# Antibody Fv variants against a Micrococcales receiver domain

The target was the cyclic-phosphate processing Receiver domain-containing protein from Micrococcales.

Target sequence: MVLVDDTRDFKDGRPAVTARTSAEAVALLQRLDRTTIDELWLDYDLGFGDTAQPVVDHLVAAAAYGTPQEVGTIRVHSSNIRHGQRICAELVAAGYPARRSYGAGLFVRARWSPA

Starting Fv, numbered sequentially along each chain: VH: EVQLVESGGGLVQPGGSLRLSCAASGFTSKKYADNWVRQAPGKGLEWVGQIIKIKDNQTTHYAESVKGRFTISRDDSKNSLYLQMNSLKTEDTAVYYCARNTRENGEVGDYWGQGTTVTVSS VL: DIVMTQTPLSLSVTPGQPASISCKSSQSLRGIGVGDLLNWVLQKPGQSPQRLIYESSKRDSGVPDRFSGSGSGTDFTLKISRVEAEDVGVYYCMQLRPPRTFGQGTKLEIK

Structure prediction before any mutation:
């Protein structure tokens, strides 16, 4: 399970590999390029002007070359309705099993730690 | 050895239908992007459409010139890709290629068939 | 649709001399974590197309190192350092954003 979210973790404490920036997320996906990811969770706004768009762009490009990330599901978890819907549609168009998630109660703020 | 072989081309009248097949063999990857590309006589290459499979999810895309008339499908049990062409026009006359993008033998692979000829003429 | 513009459309080269083909896209093909969404494809006379370069600059296996791709974003170049007789054919750039589109093609001939 991979979570891309700048400030939050899963409330239930489920194990996840977390990326806090788009650059961290792309690097993590590159390291996992031959690994099946069961669930990939994306928040759109990642703070300081950063967004999940580079993660989406990476996934789309990999699929275009016939080397998509193997994922069981992609959950777009974001309060940004417009961009959340748009990136979900981009991932579906690229062939990924993506859908919106509106479960804000699934997350808590992470304890402060330097990244 | 990986191979793609197209079949089903022929002569058809305007307004007619034709179904092209692309037989895939020797591929080990289960995820790939398959494309149809055509080339009218004396002309350049034109992308027709794509079917993409990632795990259990399939998605299709079409060039505007064929949208609504052409349908791409796959039958994984037969290792075959299909192009159903309806409401054919003379401008659909071309050699049709199937092409596959997939990781194979550790490479970002690009594989092409030999093509099949479709002629749409009165 | 992304328009791909190739120059020149025809090129006649003395064997052993270099050749250069330019390709410009109407929109950025910049990739993230993957190289740019740009292939170079060769169609030799009477043959199916074959990819030479992917991600703008990566050579396919079996493609001679005299072929190189460069550029990024909207401006791309294919170079052949020393043209050989077997290099004759039509060269296409192709962008991979849906819908995929090709350049017009550049016919390379031996002078």
């Amino acid at each position: 399970m991979v979570l891309v979210d700048d400030t939050r973790d899963f409330k239930d404490g489920r194990p996840a590999v977390t990326a806090r920036t788009s650059a961290e997320a792309v690097a993590l996906l590159q390291r996992l390029d031959r690994t099946t990811i069961d669930e990939l969770w994306l928040d759109y706004d990642l703070g300081f002007g950063d967004t999940a768009q580079p993660v989406v762009d990476h996934l789309v490009a990999a699929a275009a070359y016939g080397t998509p990330q193997e994922v069981g599901t992609i959950r777009v978890h974001s309060s940004n309705i417009r961009h959340g819907q748009r990136i979900c549609a981009e991932l579906v168009a690229a062939g990924y099993p993506a859908r919106r998630s509106y479960g804000a109660g699934l997350f808590v703020r992470a304890r402060w730690s330097p990244a | 050895e990986v191979q793609l072989v197209e079949s089903g081309g022929g002569l058809v009248q305007p307004g007619g239908s034709l179904r092209l097949s692309c037989a895939a063999s020797g591929f080990t990857s289960k995820k790939y992007a398959d494309n149809w590309v055509r080339q009218a006589p004396g002309k350049g290459l034109e992308w027709v459409g794509q079917i993409i499979k990632i795990k259990d999810n399939q998605t299709t895309h079409y060039a505007e010139s064929v949208k609504g008339r052409f349908t791409i499908s796959r039958d994984d049990s037969k290792n075959s890709l299909y192009l159903q062409m309806n409401s054919l026009k003379t401008e659909d006359t071309a050699v049709y290629y199937c092409a596959r993008n997939t990781r194979e033998n550790g490479e970002v692979g690009d594989y092409w068939g030999q093509g099949t000829t479709v002629t749409v003429s009165s | 649709d992304i328009v791909m513009t190739q120059t020149p459309l025809s090129l006649s080269v003395t064997p052993g001399q270099p050749a250069s083909i330019s390709c410009k896209s109407s929109q950025s093909l910049r990739g993230i974590g993957v190289g740019d969404l740009l292939n170079w494809v060769l169609q030799k006379p009477g043959q199916s197309p074959q990819r030479l370069i992917y991600e703008s600059s990566k050579r396919d296996s079996g493609v001679p190192d005299r072929f190189s791709g460069s550029g990024s974003g909207t401006d791309f170049t294919l170079k052949i350092s020393r043209v050989e007789a077997e290099d004759v054919g039509v060269y296409y750039c192709m962008q991979l954003r849906p819908p995929r589109t090709f350049g017009q093609g550049t016919k390379l001939e031996i002078k």

Every structure and every effect on binding described here was predicted by computation, and none was measured.

## 1. Heavy-chain I54R/G109A

The heavy-chain I54R/G109A mutant looked like a step backward for predicted binding. In CDR-H2, I54 had rested against target P68, G95 and Y96. Arginine kept P68 and hydrogen-bonded to the target backbone at V71 and G95, but heavy-chain N57 lost its hold on target G95 and P97. In CDR-H3, G109A gave up a faint contact with target Y65. Neither replacement was tested alone.

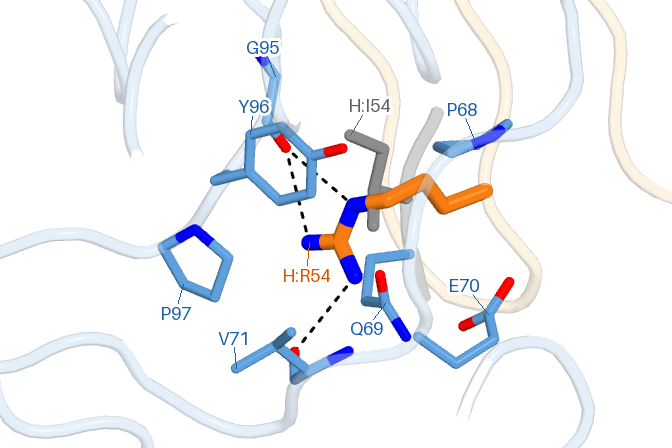
Heavy-chain I54R, with the old side chain in gray, the new one in orange and target residues, including P68, V71 and G95, in blue. These views use one predicted model apiece and draw its polar contacts as dashes; the text counts only contacts that most of the models share.

## 2. Heavy-chain R103Y/light-chain R100I

Heavy-chain R103Y/light-chain R100I showed a large loss in predicted affinity. R103 in CDR-H3 had formed a salt bridge with target D33, and R100 in CDR-L3 had hydrogen-bonded to the backbone of target A64. The mutant could not be placed reliably on the target, so its contacts offered no explanation.

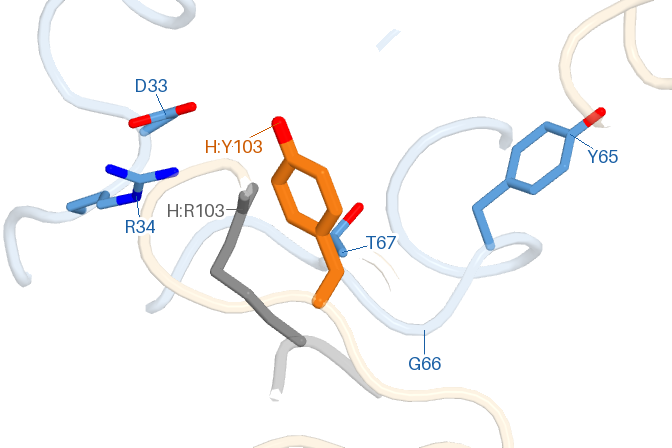
Heavy-chain R103Y, superimposed on the parent pose near target D33, R34 and T67.

## 3. Light-chain L37K

Introduced into this binder, light-chain L37K was a major setback for modelled binding. Lysine still lay against target A61 and Y65, but its CDR-L1 neighbours slipped: I32 lost target V26 and H58, and V34 lost target A61. A charge was probably costly on this largely nonpolar patch.

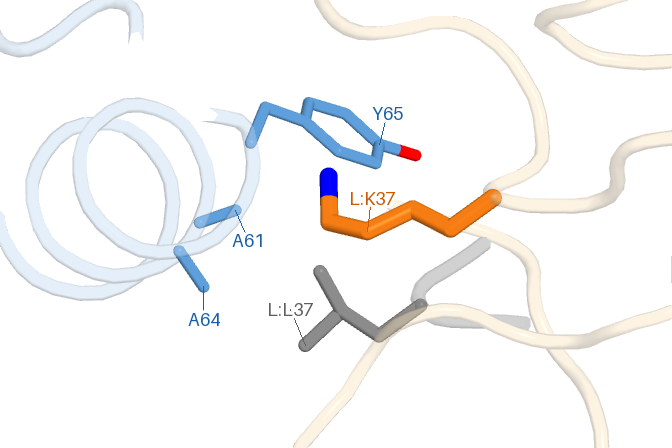
Light-chain L37K beside target A61, A64 and Y65.

## 4. Heavy-chain K31L/light-chain V34I

With heavy-chain K31L/light-chain V34I, predicted target engagement improved, and this mutant became the parent sequence. In CDR-H1, leucine stayed against target P68 and E70, though without lysine's hydrogen bond to the P68 backbone. In CDR-L1, isoleucine kept target A61, A62 and Y65 and also reached H58. Extra nonpolar contact may have helped, but the two contributions could not be separated.

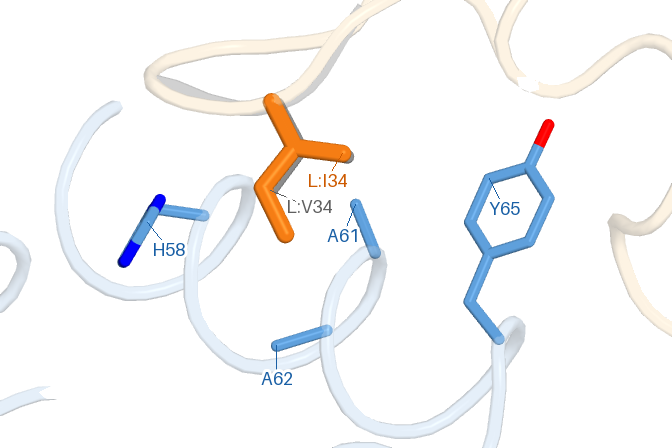
Light-chain V34I beside target H58, A61, A62 and Y65.

## 5. Heavy-chain I54V

The heavy-chain I54V mutant looked like a wash in the predictions and was not kept. Valine retained target P68, G95 and Y96 and also met P97. These target loops apparently accepted a slightly smaller aliphatic side chain.

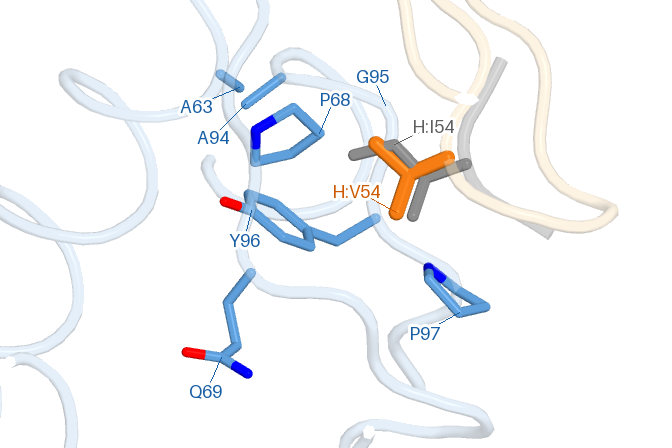
Heavy-chain I54V among target P68, G95, Y96 and P97.

## 6. Heavy-chain R103E

Heavy-chain R103E, modelled against the target, lost affinity. Arginine had paired with target D33 and leaned on R34 and T67, despite sharing a positive charge with R34. Glutamate formed a salt bridge with R34 instead and gave up the rest. The new pairing seemingly could not make up for the lost packing and an acid placed near target D33.

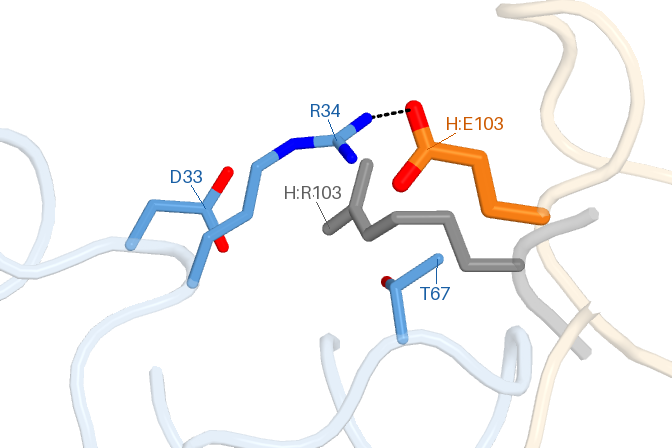
Heavy-chain R103E beside target D33, R34 and T67.

## 7. Heavy-chain T102Y/light-chain I34S

Heavy-chain T102Y/light-chain I34S was a setback for predicted binding. Light-chain I34 had covered target H58, A61, A62 and Y65, whereas serine only grazed A61. In CDR-H3, tyrosine merely skimmed the target, as threonine had. Lost hydrophobic cover on the target helix seemed the likelier cause, although CDR-H2 contacts also rearranged and neither replacement was isolated.

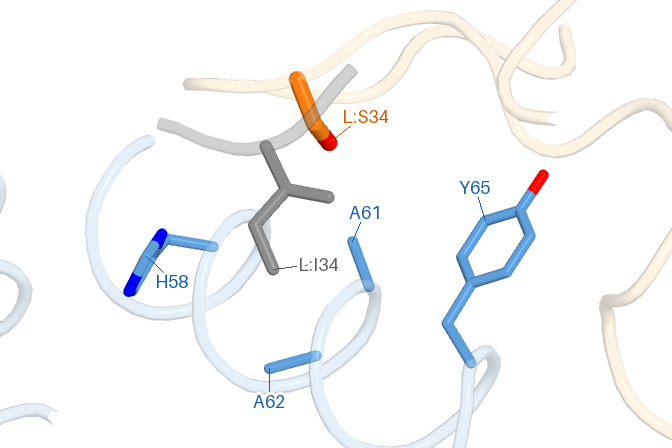
Light-chain I34S facing target H58, A61, A62 and Y65.

## 8. Heavy-chain G106F

Heavy-chain G106F left computed target engagement comparable to that of the parent sequence. The backbone of this CDR-H3 glycine had hydrogen-bonded to target R34. Phenylalanine only brushed R34, which suggested that the bond mattered little and that the ring found little surface to cover.

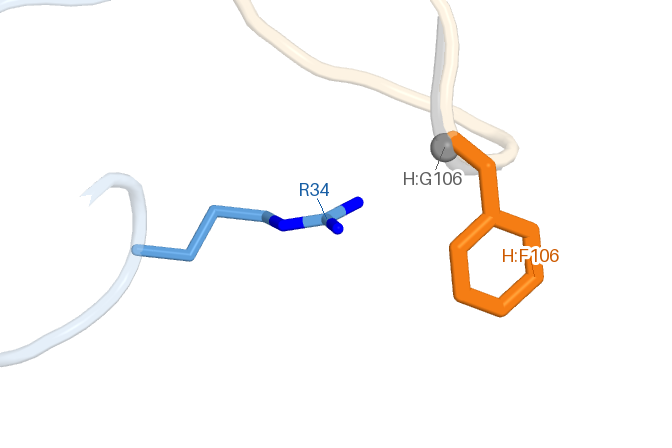
Heavy-chain G106F near target R34.

## 9. Heavy-chain R103Y

On its own, heavy-chain R103Y looked neutral for predicted binding. Tyrosine exchanged the salt bridge with target D33 for a hydrogen bond and lay against D33, R34 and T67, so a positive charge appeared dispensable. This pointed to light-chain R100I, or the combination, as the trouble in mutant 2, though the parent sequence had since changed.

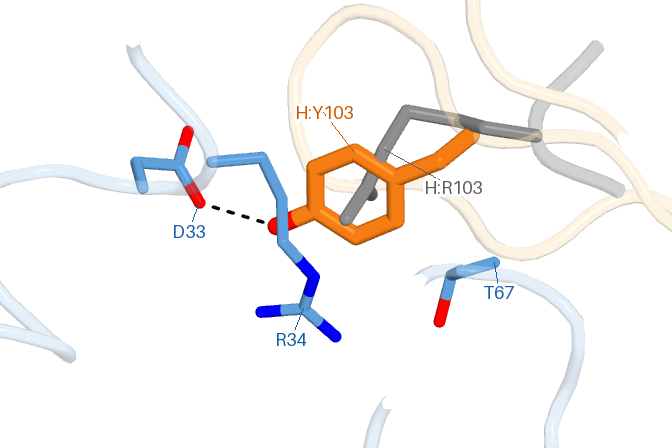
Heavy-chain R103Y beside target D33, R34 and T67.

## 10. Heavy-chain I54L

Heavy-chain I54L gave essentially no change in predicted affinity. Like isoleucine, leucine sat against target P68, G95 and Y96. Heavy-chain N57 and T59 lost their hydrogen bonds to the target backbone at G95 and V92, while heavy-chain I52 gained target A94. Neither bond seemed essential in this setting.

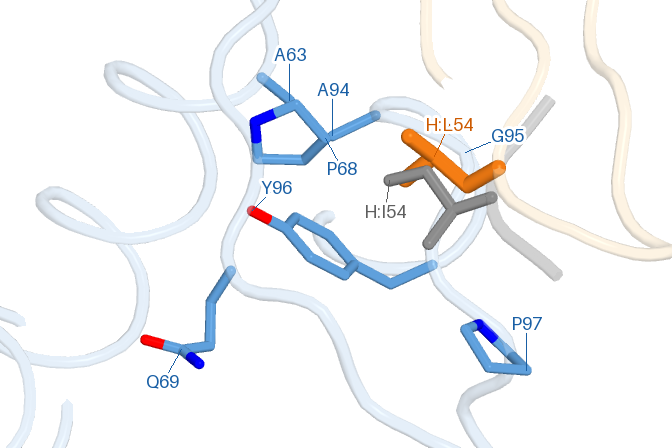
Heavy-chain I54L among target P68, G95 and Y96.

## 11. Heavy-chain V108P

Introduced into CDR-H3, heavy-chain V108P was a neutral change for modelled binding. Proline met target Y65 and T67 just as valine had. A compact nonpolar residue appeared sufficient, even with a more constrained backbone.

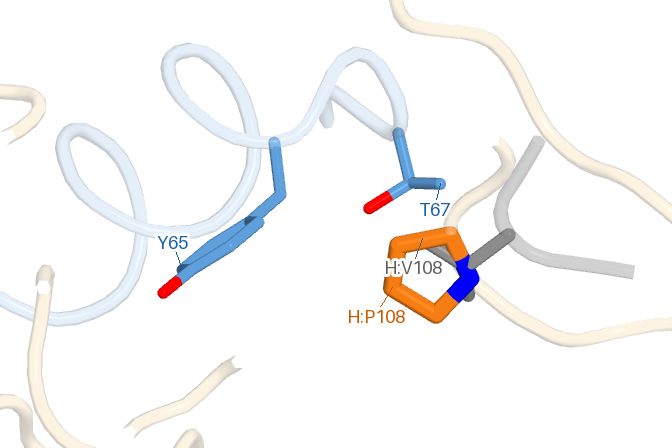
Heavy-chain V108P next to target Y65 and T67.

## 12. Heavy-chain I52Y/I54T

With heavy-chain I52Y/I54T, predicted engagement fell far below that of the parent sequence. I52 in CDR-H2 had hardly reached target A94 and G95, whereas tyrosine pressed against G66 and P68. Threonine at 54 kept target P68 but lost G95 and Y96. The Fv shifted on the target, and heavy-chain N57 lost its hydrogen bonds to the target backbone. The added bulk, the more polar residue at 54, or both may have unseated the loop.

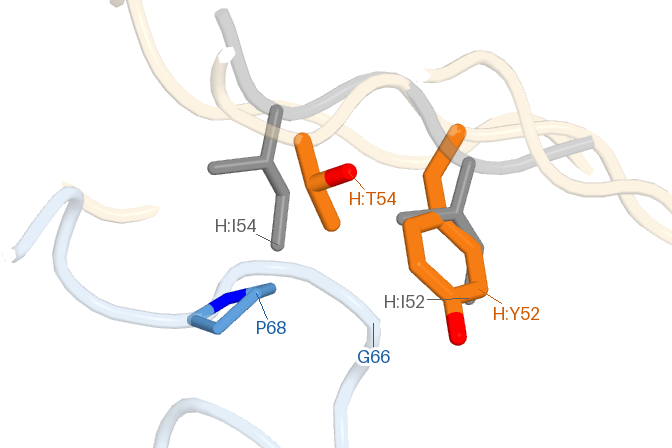
Heavy-chain I52Y/I54T near target G66 and P68, with the parent superimposed on the mutant pose.

## 13. Light-chain G31L

The light-chain G31L mutant looked like an improvement in predicted binding and became the parent sequence. This CDR-L1 glycine had made no consistent target contact, while leucine settled onto target D57 and A61, one helical turn apart. Covering more of that helix probably explained the gain, although CDR-H2 contacts changed too, with heavy-chain I52 reaching target A63 and N57 leaving target Y96.

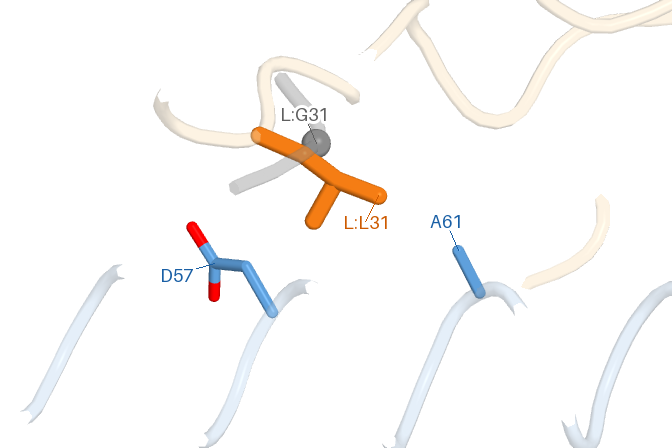
Light-chain G31L near target D57 and A61, with the parent superimposed on the mutant pose.

## 14. Heavy-chain T102S/light-chain L37M

Heavy-chain T102S/light-chain L37M showed about the same computed affinity as the parent sequence. Serine, like threonine, only grazed target Y65 and G66. Methionine contacted target V60 where leucine had contacted A61. Taken with L37K, this suggested that light-chain position 37 tolerated a new nonpolar shape more readily than a positive charge.

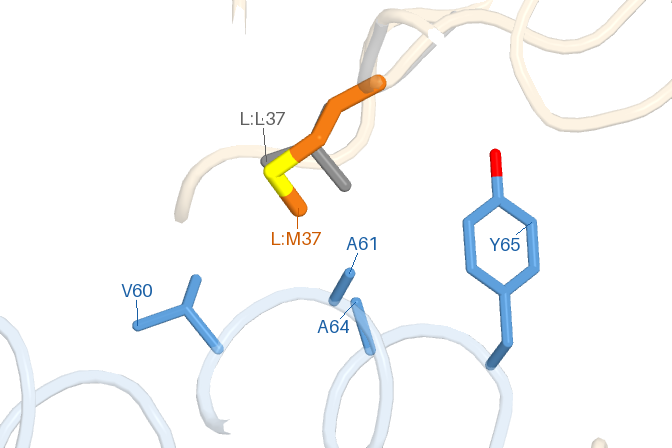
Light-chain L37M beside target V60, A61, A64 and Y65.

## 15. Heavy-chain I52W/N57W

Heavy-chain I52W/N57W was neutral for predicted binding. W52 kept target A63 and P68 and added G95 and Y96. W57 preserved the hydrogen bond to the target G95 backbone and the contact with P97, and added Y96. Meanwhile, heavy-chain I54 and H61 stopped packing against target G95 and A93, respectively, which may have offset what the larger rings gained.

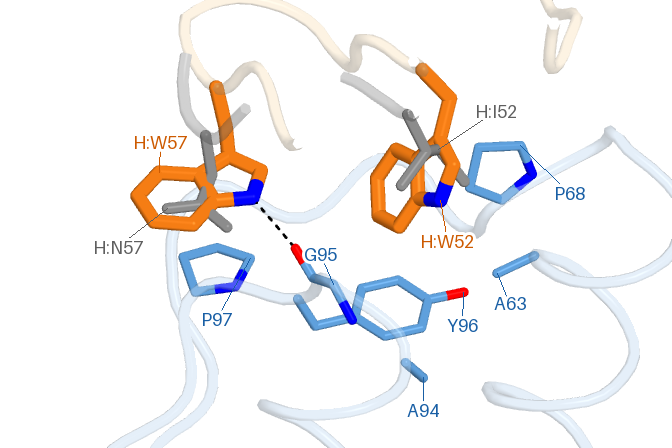
Heavy-chain I52W/N57W among target A63, P68, G95, Y96 and P97.

## 16. Heavy-chain A33R/light-chain R100N

With heavy-chain A33R/light-chain R100N, modelled engagement was comparable to that of the parent sequence. Light-chain R100 had hydrogen-bonded to the target A64 backbone, and asparagine made no lasting contact. In CDR-H1, where alanine had scarcely reached the target, arginine bonded to the backbone of target A63 and A94 and rested on A64. One arginine may have stood in for the other at this end of the helix.

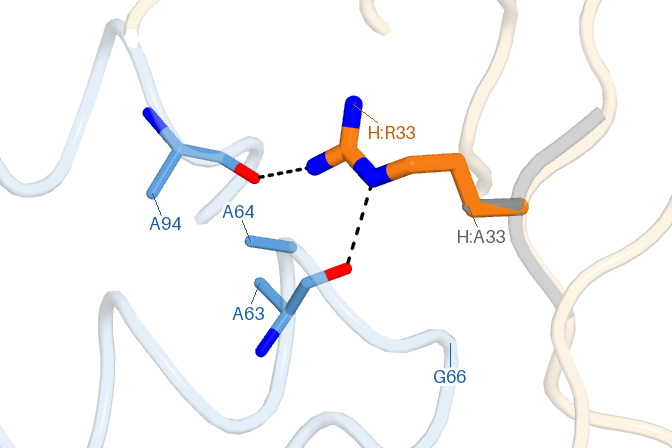
Heavy-chain A33R near target A63, A64 and A94.

## 17. Heavy-chain I54Y/R103M

The heavy-chain I54Y/R103M mutant looked like a long step backward for predicted binding. Tyrosine kept target P68, left G95 and Y96 for E70, V71 and P97, and hydrogen-bonded to the backbone of Q69 and V71. Methionine kept target T67 but lost the salt bridge with D33. Either replacement could have been responsible, and as in mutant 1, new hydrogen bonds from position 54 did not prevent the decline.

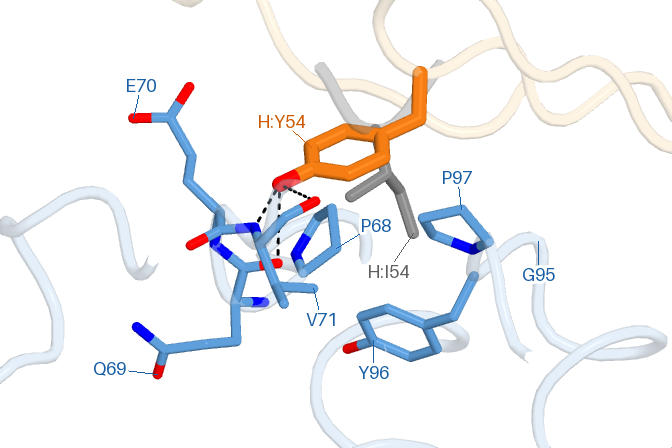
Heavy-chain I54Y among target P68, Q69, E70, V71 and P97.

## The final design and what the target favored

The best design was mutant 13, which carried heavy-chain K31L and light-chain G31L/V34I. Its predicted binding was far better than that of the start, and its interface was modelled with confidence.

Final sequence: VH: EVQLVESGGGLVQPGGSLRLSCAASGFTSKLYADNWVRQAPGKGLEWVGQIIKIKDNQTTHYAESVKGRFTISRDDSKNSLYLQMNSLKTEDTAVYYCARNTRENGEVGDYWGQGTTVTVSS VL: DIVMTQTPLSLSVTPGQPASISCKSSQSLRLIGIGDLLNWVLQKPGQSPQRLIYESSKRDSGVPDRFSGSGSGTDFTLKISRVEAEDVGVYYCMQLRPPRTFGQGTKLEIK

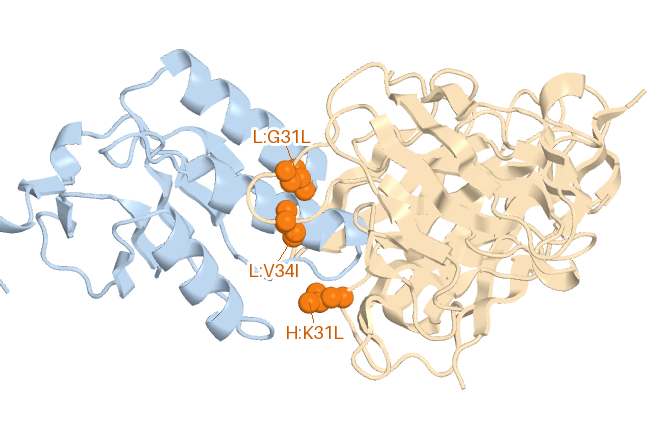
The final complex, with the target in pale blue, the Fv in pale orange and the side chains that differ from the start as orange spheres.

The predictions favored nonpolar CDR-L1 side chains along the target helix around A61: leucine at light-chain 31, isoleucine at 34, and leucine or methionine at 37. Target Y65 was held by light-chain N39, Y54, E55 and L96 and heavy-chain N101 and V108. Of these, only V108 was varied, and proline served equally well.

Against target P68, G95 and Y96, the predictions favored isoleucine, valine or leucine at heavy-chain 54, and tryptophans at neighbouring 52 and 57 brought no net gain. Heavy-chain 103 did best with arginine or tyrosine, which both bonded to target D33 and lay against T67. An arginine reaching the target backbone at A63 or A64, from either chain, may also have helped.

The clearest replacements to avoid were lysine at light-chain 37 and glutamate at heavy-chain 103. On the weaker evidence of double mutants, the predictions also disfavored serine at light-chain 34, isoleucine at light-chain 100, and arginine, threonine or tyrosine at heavy-chain 54.